The starting design is a 71-residue helical minibinder with no reliably predicted way of sitting on its target, the pilus assembly protein PilZ from Burkholderiaceae. All structures and binding effects described here are computed, and none has been measured.

Target: MDAPSRATTVAPSADEALPIGEPLPWRVVDEDGSLLLRAGTILCREAQRNFLLSHFHPRRGDAAGFQQNSRSAETNPVTLEDMHLSIGALLGMRTQIGMGRAMHASRVIGFSPSHKLFVTPPMVDGQHLMPMPGENVEIVAVTTQAVFWFVCTVEAICTHPFDYLVLSAPGNIRQLRERKAVRVRTHLAVRHGIDLTGHALDGMGVGCDLSVFGMSLATTAPIGRIGERVRVALQLTTRTVDAEFTAVAVIRNVQTGTNPAALCTHGLEFEGLSSEQELALKAFVFDKQDAISYWAAHAA

Starting binder: SRYINEMVARFMNELFDLVKDAEVRTYDAAMRLKRRVERGLAAVPDSDVESREQLQWVIRILNILIKYVQN

Folding the sequences together gives this model.
């Protein structure tokens, strides 16, 4: 229980001092502004502080407001090739003007090296309806686990040797993916401990990925055997969620690196989540996965 | 027939509205449309392969939307 000194003479810098045994007086953020620990968190062991200093770049986050600006990696925009559309695949096509604003069937004929899309004209009552060159058309497409919606411009209308349209490269591609078992990559500070009443969360690790069902936790040494329960605490912070997530998890796998300096990785499965815990987790995964950021980030 | 073609066009149009507004749509709207499309598919003759394929395409998209909003 004895803290040798709360002075910062041993710590890397005064801005990174982390007291042991006392509630943190400020939020602790990583170099990119991501929240690592909320104010009031108690670090029980110097090993926890040493882990943070070794695997994160902790800073005092007492800037004004609840600012949490991270330079998280931008997702690349969805491209035509990312959709994996097959030749002969059905498309729904609608003009933004003309054709009565109805969506009609079309099919993929092919693609050009410059990502132009070749399609059959929309079919209405057994006849092709030709949009005008320069018109914008809205396209809906489906693959195995995703629906895509995008806009093209009609660049050419062709009638020989058969009727087809040449469309521009897709713009403003939006995607709705089947969301089963999605894991997002993370770099979160995770406190952990034995699942026993009254025991402190005296361990520290890196949360390397997260899903609604579980997470990957990296630590300096194994934290238990397969089948054992651990408690975890971490900060879930995005534009739509700001919560400390605490849960019991079951160890489902342990992977030890071949290098003694390598971290041990644990596959954890959450157990017995409350509705509030589930909602926070879903909101975090959703924001990181891009349902809302997909609509924003995948616009050209 | 013209009636079947109009039905298919209507379902594709309703599908488009659901896809476009998926962020605000509820599970119930997608399920109601799916049931209507399934009933419409049952009424299409087996010989009308194209209309059946288009309605099956609509159902595939609805299944994805349902899982999206369910999540």
């Amino acid at each position: 229980m004895d803290a040798p000194s709360r002075a910062t003479t041993v710590a890397p810098s005064a801005d990174e001092a982390l007291p042991i045994g006392e509630p943190l007086p400020w939020r602790v953020v990583d170099e990119d502004g991501s929240l690592l620990l909320r104010a009031g968190t108690i670090l029980c062991r110097e090993a926890q502080r040493n882990f943070l200093l070794s695997h994160f770049h902790p800073r005092r986050g007492d800037a004004a407001g609840f600012q949490q600006n991270s330079r998280s990696a931008e997702t690349n925009p969805v491209t035509l090739e990312d959709m994996h559309l097959s030749i002969g695949a059905l498309l729904g096509m609608r003009t933004q003007i003309g054709m009565g604003r109805a969506m009609h069937a079309s099919r993929v004929i092919g693609f050009s090296p410059s990502h132009k899309l070749f399609v059959t004209p929309p079919m209405v009552d057994g006849q092709h309806l030709m949009p005008m060159p320069g018109e914008n058309v809205e396209i809906v497409a489906v693959t195995t686990q995703a629906v895509f919606w995008f806009v093209c411009t009609v660049e050419a209308i062709c009638t020989h040797p058969f009727d087809y349209l040449v469309l521009s490269a897709p713009g403003n591609i939006r995607q709705l993916r089947e969301r089963k078992a999605v894991r997002v990559r993370t770099h979160l500070a995770v406190r952990h401990g034995i699942d026993l009443t009254g025991h402190a969360l005296d361990g520290m690790g890196v949360g390397c990925d997260l899903s609604v069902f579980g997470m990957s936790l990296a630590t300096t040494a194994p934290i238990g055997r397969i089948g054992e329960r651990v408690r975890v605490a971490l900060q879930l912070t995005t534009r739509t969620v700001d919560a400390e997530f605490t849960a019991v998890a079951v160890i489902r796998n342990v992977q030890t690196g071949t290098n003694p300096a390598a971290l041990c990785t644990h596959g954890l499965e959450f157990e017995g989540l409350s509705s509030e815990q589930e909602l926070a987790l879903k909101a975090f995964v959703f924001d990181k996965q891009d349902a809302i950021s997909y609509w924003a980030a995948h616009a050209a | 027939s013209r009636y079947i073609n109009e039905m298919v066009a209507r379902f594709m149009n309703e599908l488009f509205d659901l896809v476009k507004d998926a962020e605000v749509r509820t599970y119930d709207a997608a399920m109601r449309l799916k049931r209507r499309v399934e009933r419409g598919l049952a009424a299409v003759p087996d010989s009308d392969v194209e209309s059946r394929e288009q309605l099956q395409w609509v159902i595939r998209i609805l299944n994805i939307l349902i899982k999206y909003v369910q999540n």

The first round mutates A to P at position 22, in a binder loop, and gives a far better predicted binder. The design now has a defined pose, yet P22 makes no consistent contact with the target. Proline restricts the backbone, so it may act indirectly by stiffening the loop. This variant becomes the current lead.

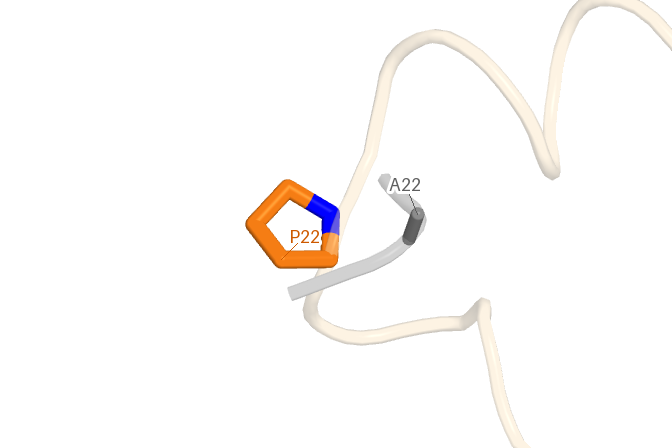
A to P at position 22, with the old binder overlaid on the new pose, the old side chain gray and the new one orange; target residues, blue in close-ups, are too distant to appear. Only one of the repeated predictions is pictured each time, with dashes for its possible hydrogen bonds; the text goes by what most predictions agree on, which may be fewer bonds.

Next, N to S at position 13, in helix 1, leaves predicted binding about the same. Both residues hydrogen-bond to the backbone of target M103. Serine gives up the contact with target A102, apparently at little cost. The lead keeps N13.

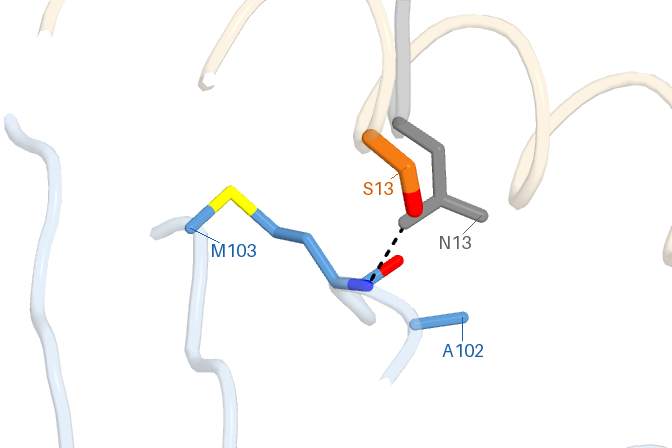
N to S at position 13, beside target A102 and M103.

Mutating R to Y at loop position 25 is predicted to impair binding. R25 rests against target L176, whereas tyrosine finds no lasting partner, and binder V19 also loses contact with target V147. The flexible arginine may reach a surface that a rigid ring cannot, and it stays.

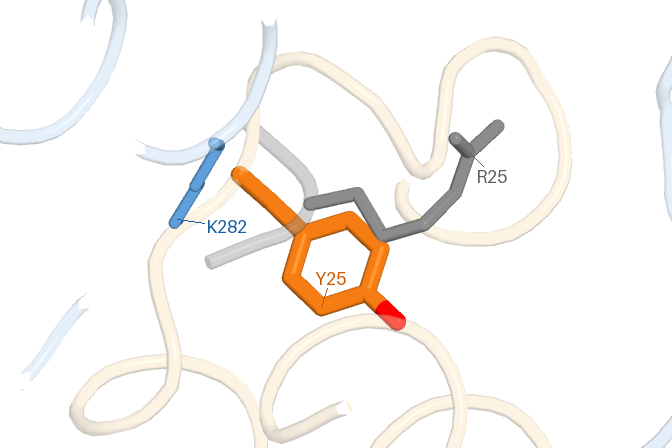
R to Y at position 25, with target K282 and the old binder overlaid on the new pose.

R to G at position 60, in helix 3, makes a poorer predicted binder and is dropped. Arginine only grazes target V142 and T143, and glycine loses even that. Such light contact hardly explains the result; glycine's tendency to destabilize helices may matter more.

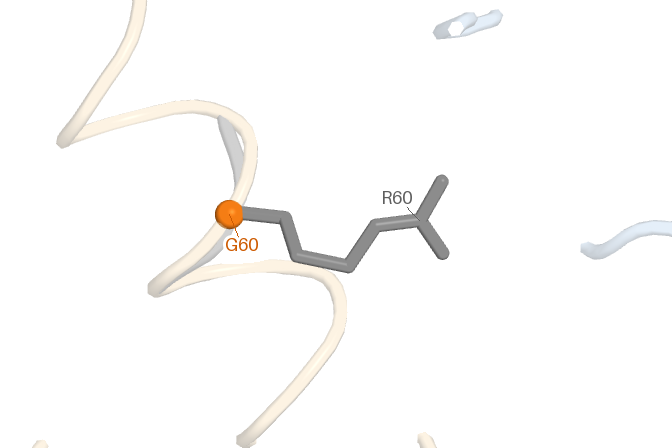
R to G at position 60, with the old binder overlaid on the new pose and no target residue nearby.

In helix 1, F to N at position 16 is predicted to impair binding severely. F16 lies against target R94, M103, E138, V140 and W149, but with asparagine the binder has no reliable pose. A short polar side chain probably cannot cover this broad, partly hydrophobic patch. The lead is unchanged.

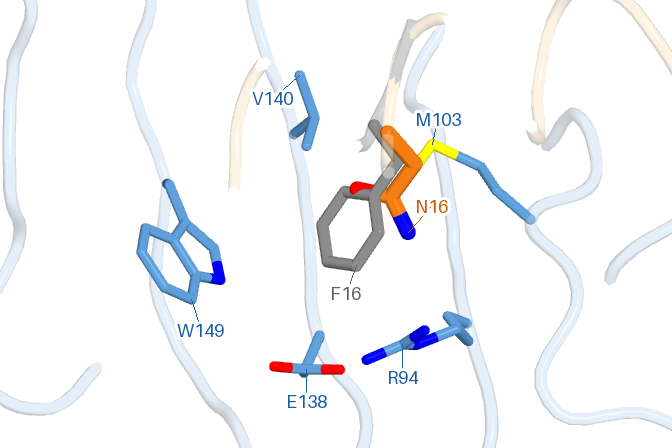
F to N at position 16, with the variant overlaid on the earlier pose, among target R94, M103, E138, V140 and W149.

The next round pairs Q to M at position 54 with I to M at position 64, both in helix 3, and yields a poorer predicted binder. M54 keeps the contact with target A105 and adds L90, while M64 touches target Q145, A146 and V147 just as isoleucine does. Binder K67, however, loses its salt bridge to target E178. That loss may contribute, but neither mutation can be blamed alone, and neither is kept.

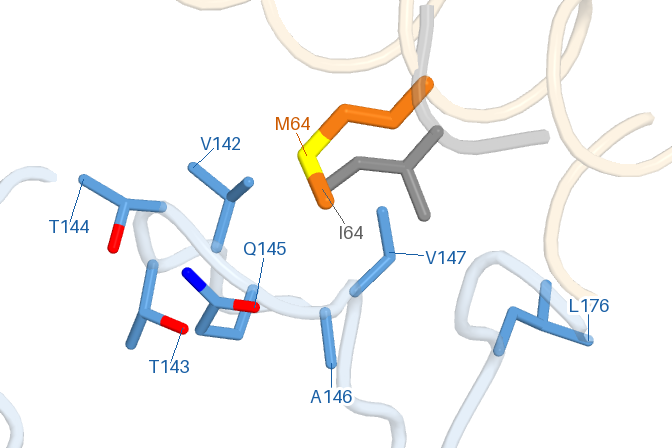
I to M at position 64, with target V142 through V147 and L176.

W to V at position 57, in helix 3, gives a far poorer predicted binder. Tryptophan spreads across target L90, L91, G92, V140 and V142 and hydrogen-bonds to the L90 backbone. With valine, the binder can no longer be placed with confidence, plausibly because this small side chain offers neither the broad ring nor its hydrogen-bond donor. W57 stays.

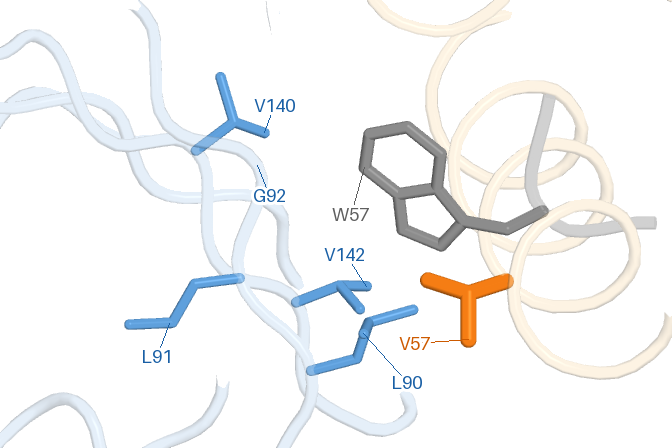
W to V at position 57, with target L90, L91, G92, V140 and V142.

Q to I at position 54 makes no appreciable difference to predicted binding. Isoleucine touches target L90 as well as A105, and binder N71 gains a backbone hydrogen bond with target R179. Extra contacts need not add up to a net gain, and the lead retains Q54.

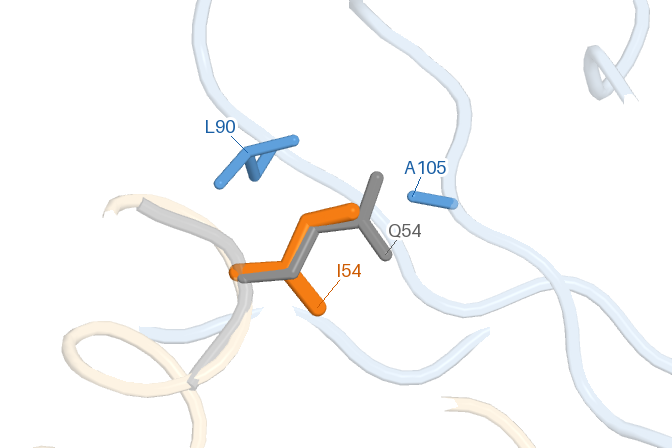
Q to I at position 54, near target L90 and A105, with the old binder overlaid on the new pose.

F to Y at position 16 is predicted to improve binding. The ring still meets target R94, M103 and E138, and although it loses V140 and W149, it gains a hydrogen bond to E138. Binder W57 also picks up target M103, and binder K20 no longer sits near the like charge of target R94. Tyrosine seems to suit this mixed patch by combining an aromatic face with a hydroxyl for the carboxylate. Y16 joins P22 in the current lead.

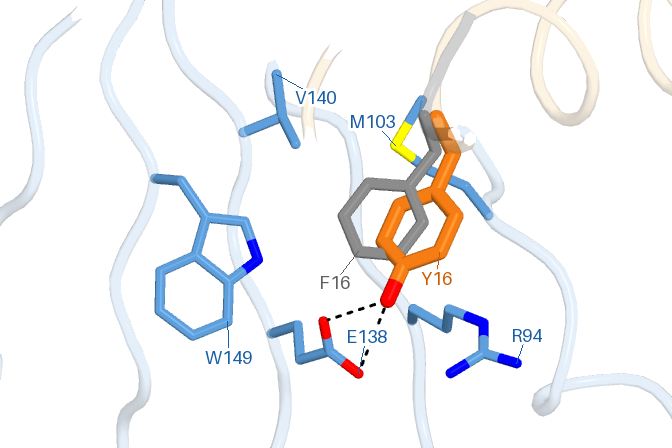
F to Y at position 16, among target R94, M103, E138, V140 and W149.

Combining Y to M at position 16 with Y to E at position 68, in helix 3, produces a poorer predicted binder. M16 touches target R94, M103 and V140 but lacks the hydrogen bond to E138. Position 68 trades target L176 for R177. Elsewhere, binder E53 gains contact with target L90, while binder K20 again approaches the positive target R94. Losing either tyrosine could be responsible, and the lead keeps both.

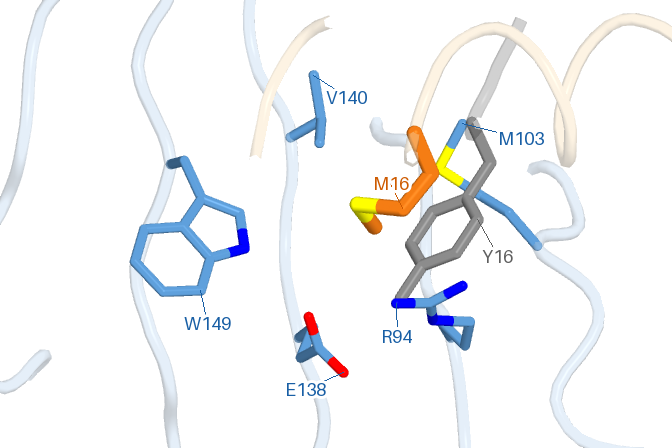
Y to M at position 16, among target R94, M103, E138, V140 and W149.

Q to W at position 54 is predicted to impair binding greatly. In the current lead, glutamine touches target L90 and A105, and tryptophan adds L91 and S106. Binder V19 and E53 also gain contacts, with target W149 and L90 respectively. These gains do not explain the decline. Since isoleucine is tolerated here, the ring may simply be too bulky. Q54 remains.

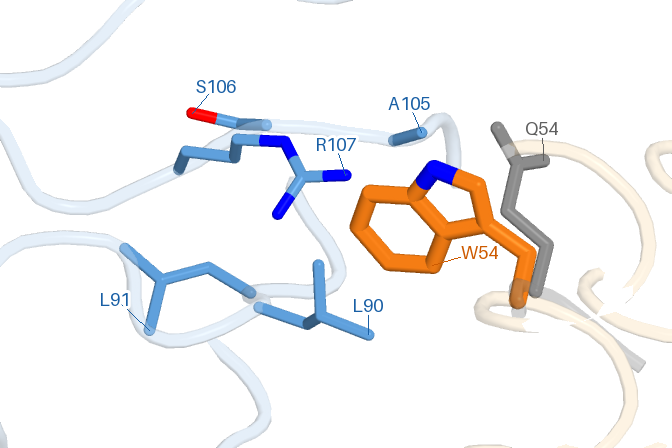
Q to W at position 54, with target L90, L91, A105, S106 and R107.

Together, N to F at position 13 and I to A at position 61, in helix 3, make a better predicted binder. F13 forfeits the hydrogen bond to target M103 but lies against R94 and R101 as well as A102; arginines offer flat surfaces that often suit aromatic rings. A61 keeps target V142 and releases V147. Meanwhile, binder A9 forms a backbone-to-backbone hydrogen bond with target M103, binder Y16 gains target V140 and W149, and binder W57 loses target M103. The helices may be settling more favorably, though the two mutations' shares cannot be separated. Both enter the current lead.

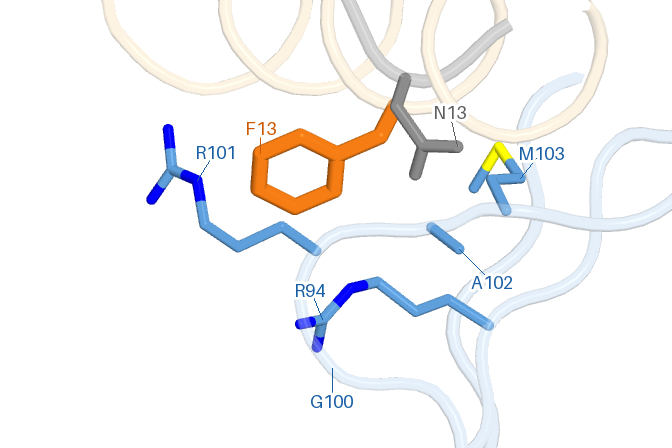
N to F at position 13, with target R94 and G100 through M103.

A to V at position 9, in helix 1, results in a far poorer predicted binder. The backbone hydrogen bond to target M103 disappears, and valine only brushes A102 and M103. The binder moves, separating its M12, E53 and Q54 from target H104, L90 and A105, respectively. A branched side chain probably holds the two backbones apart, and A9 is retained.

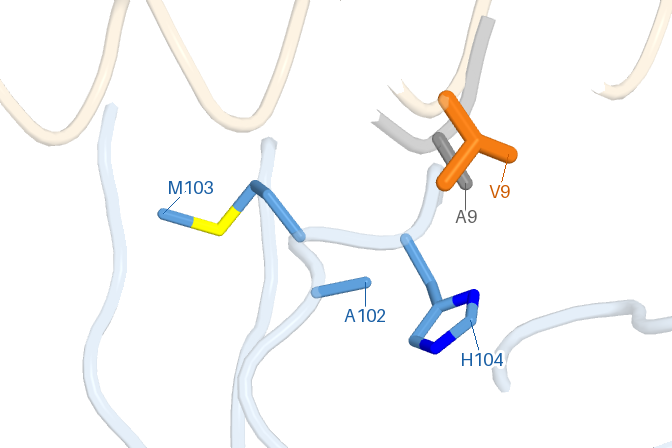
A to V at position 9, beside target A102, M103 and H104.

In helix 3, E to V at position 53 is predicted to impair binding sharply. Glutamate touches target L90 and forms a salt bridge with R107, while valine holds no regular contact. The binder repositions: its A9 loses the backbone bond to target M103, and its K20 and W57 lose target W149 and G92, respectively. Binder E50 pairs with target R107 instead, but does not compensate, suggesting that the placement of the charge matters. The mutation is discarded.

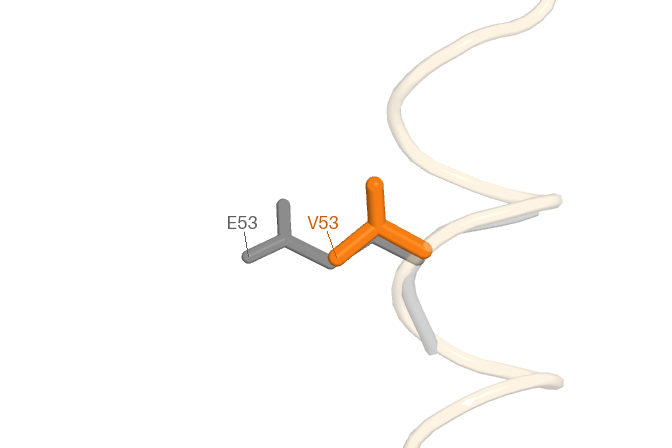
E to V at position 53, with the old binder overlaid on the new pose and no target residue nearby.

The best design overall carries F13, Y16, P22 and A61. It is a far better predicted binder than the start, with a confidently modelled interface.

Best binder: SRYINEMVARFMFELYDLVKDPEVRTYDAAMRLKRRVERGLAAVPDSDVESREQLQWVIRALNILIKYVQN

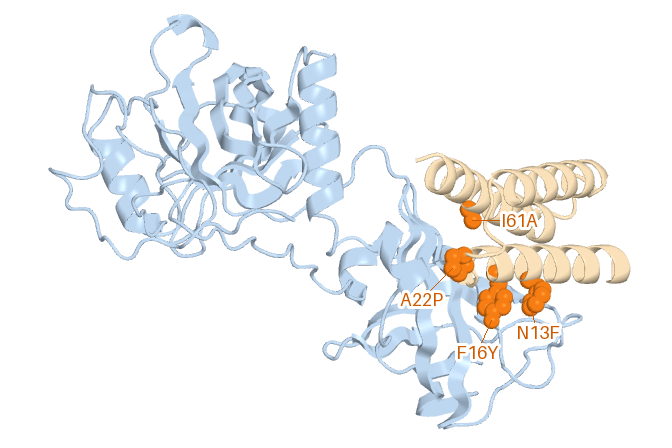
The whole complex, with the target pale blue, the binder pale orange and the side chains that differ from the start as orange spheres.

Against this target, the predictions favor an interface carried by binder helices 1 and 3, each with an aromatic anchor. Position 57 suits tryptophan, which covers the strand surface around target L90, V140 and V142 and bonds to the backbone. Position 16 suits a ring, preferably tyrosine, which can bond to target E138. Around these anchors, the binder does best with a small alanine at 9, glutamate at 53 facing target R107, proline at 22, arginine at 25, and F13 and A61 as a pair. Binder I64, K67 and Y68 extend the interface toward target V147, E178 and L176, though none is tested alone.

The predictions argue against shrinking either anchor, adding branching at 9, removing the charge at 53, or placing tryptophan at 54, tyrosine at 25 or glycine at 60.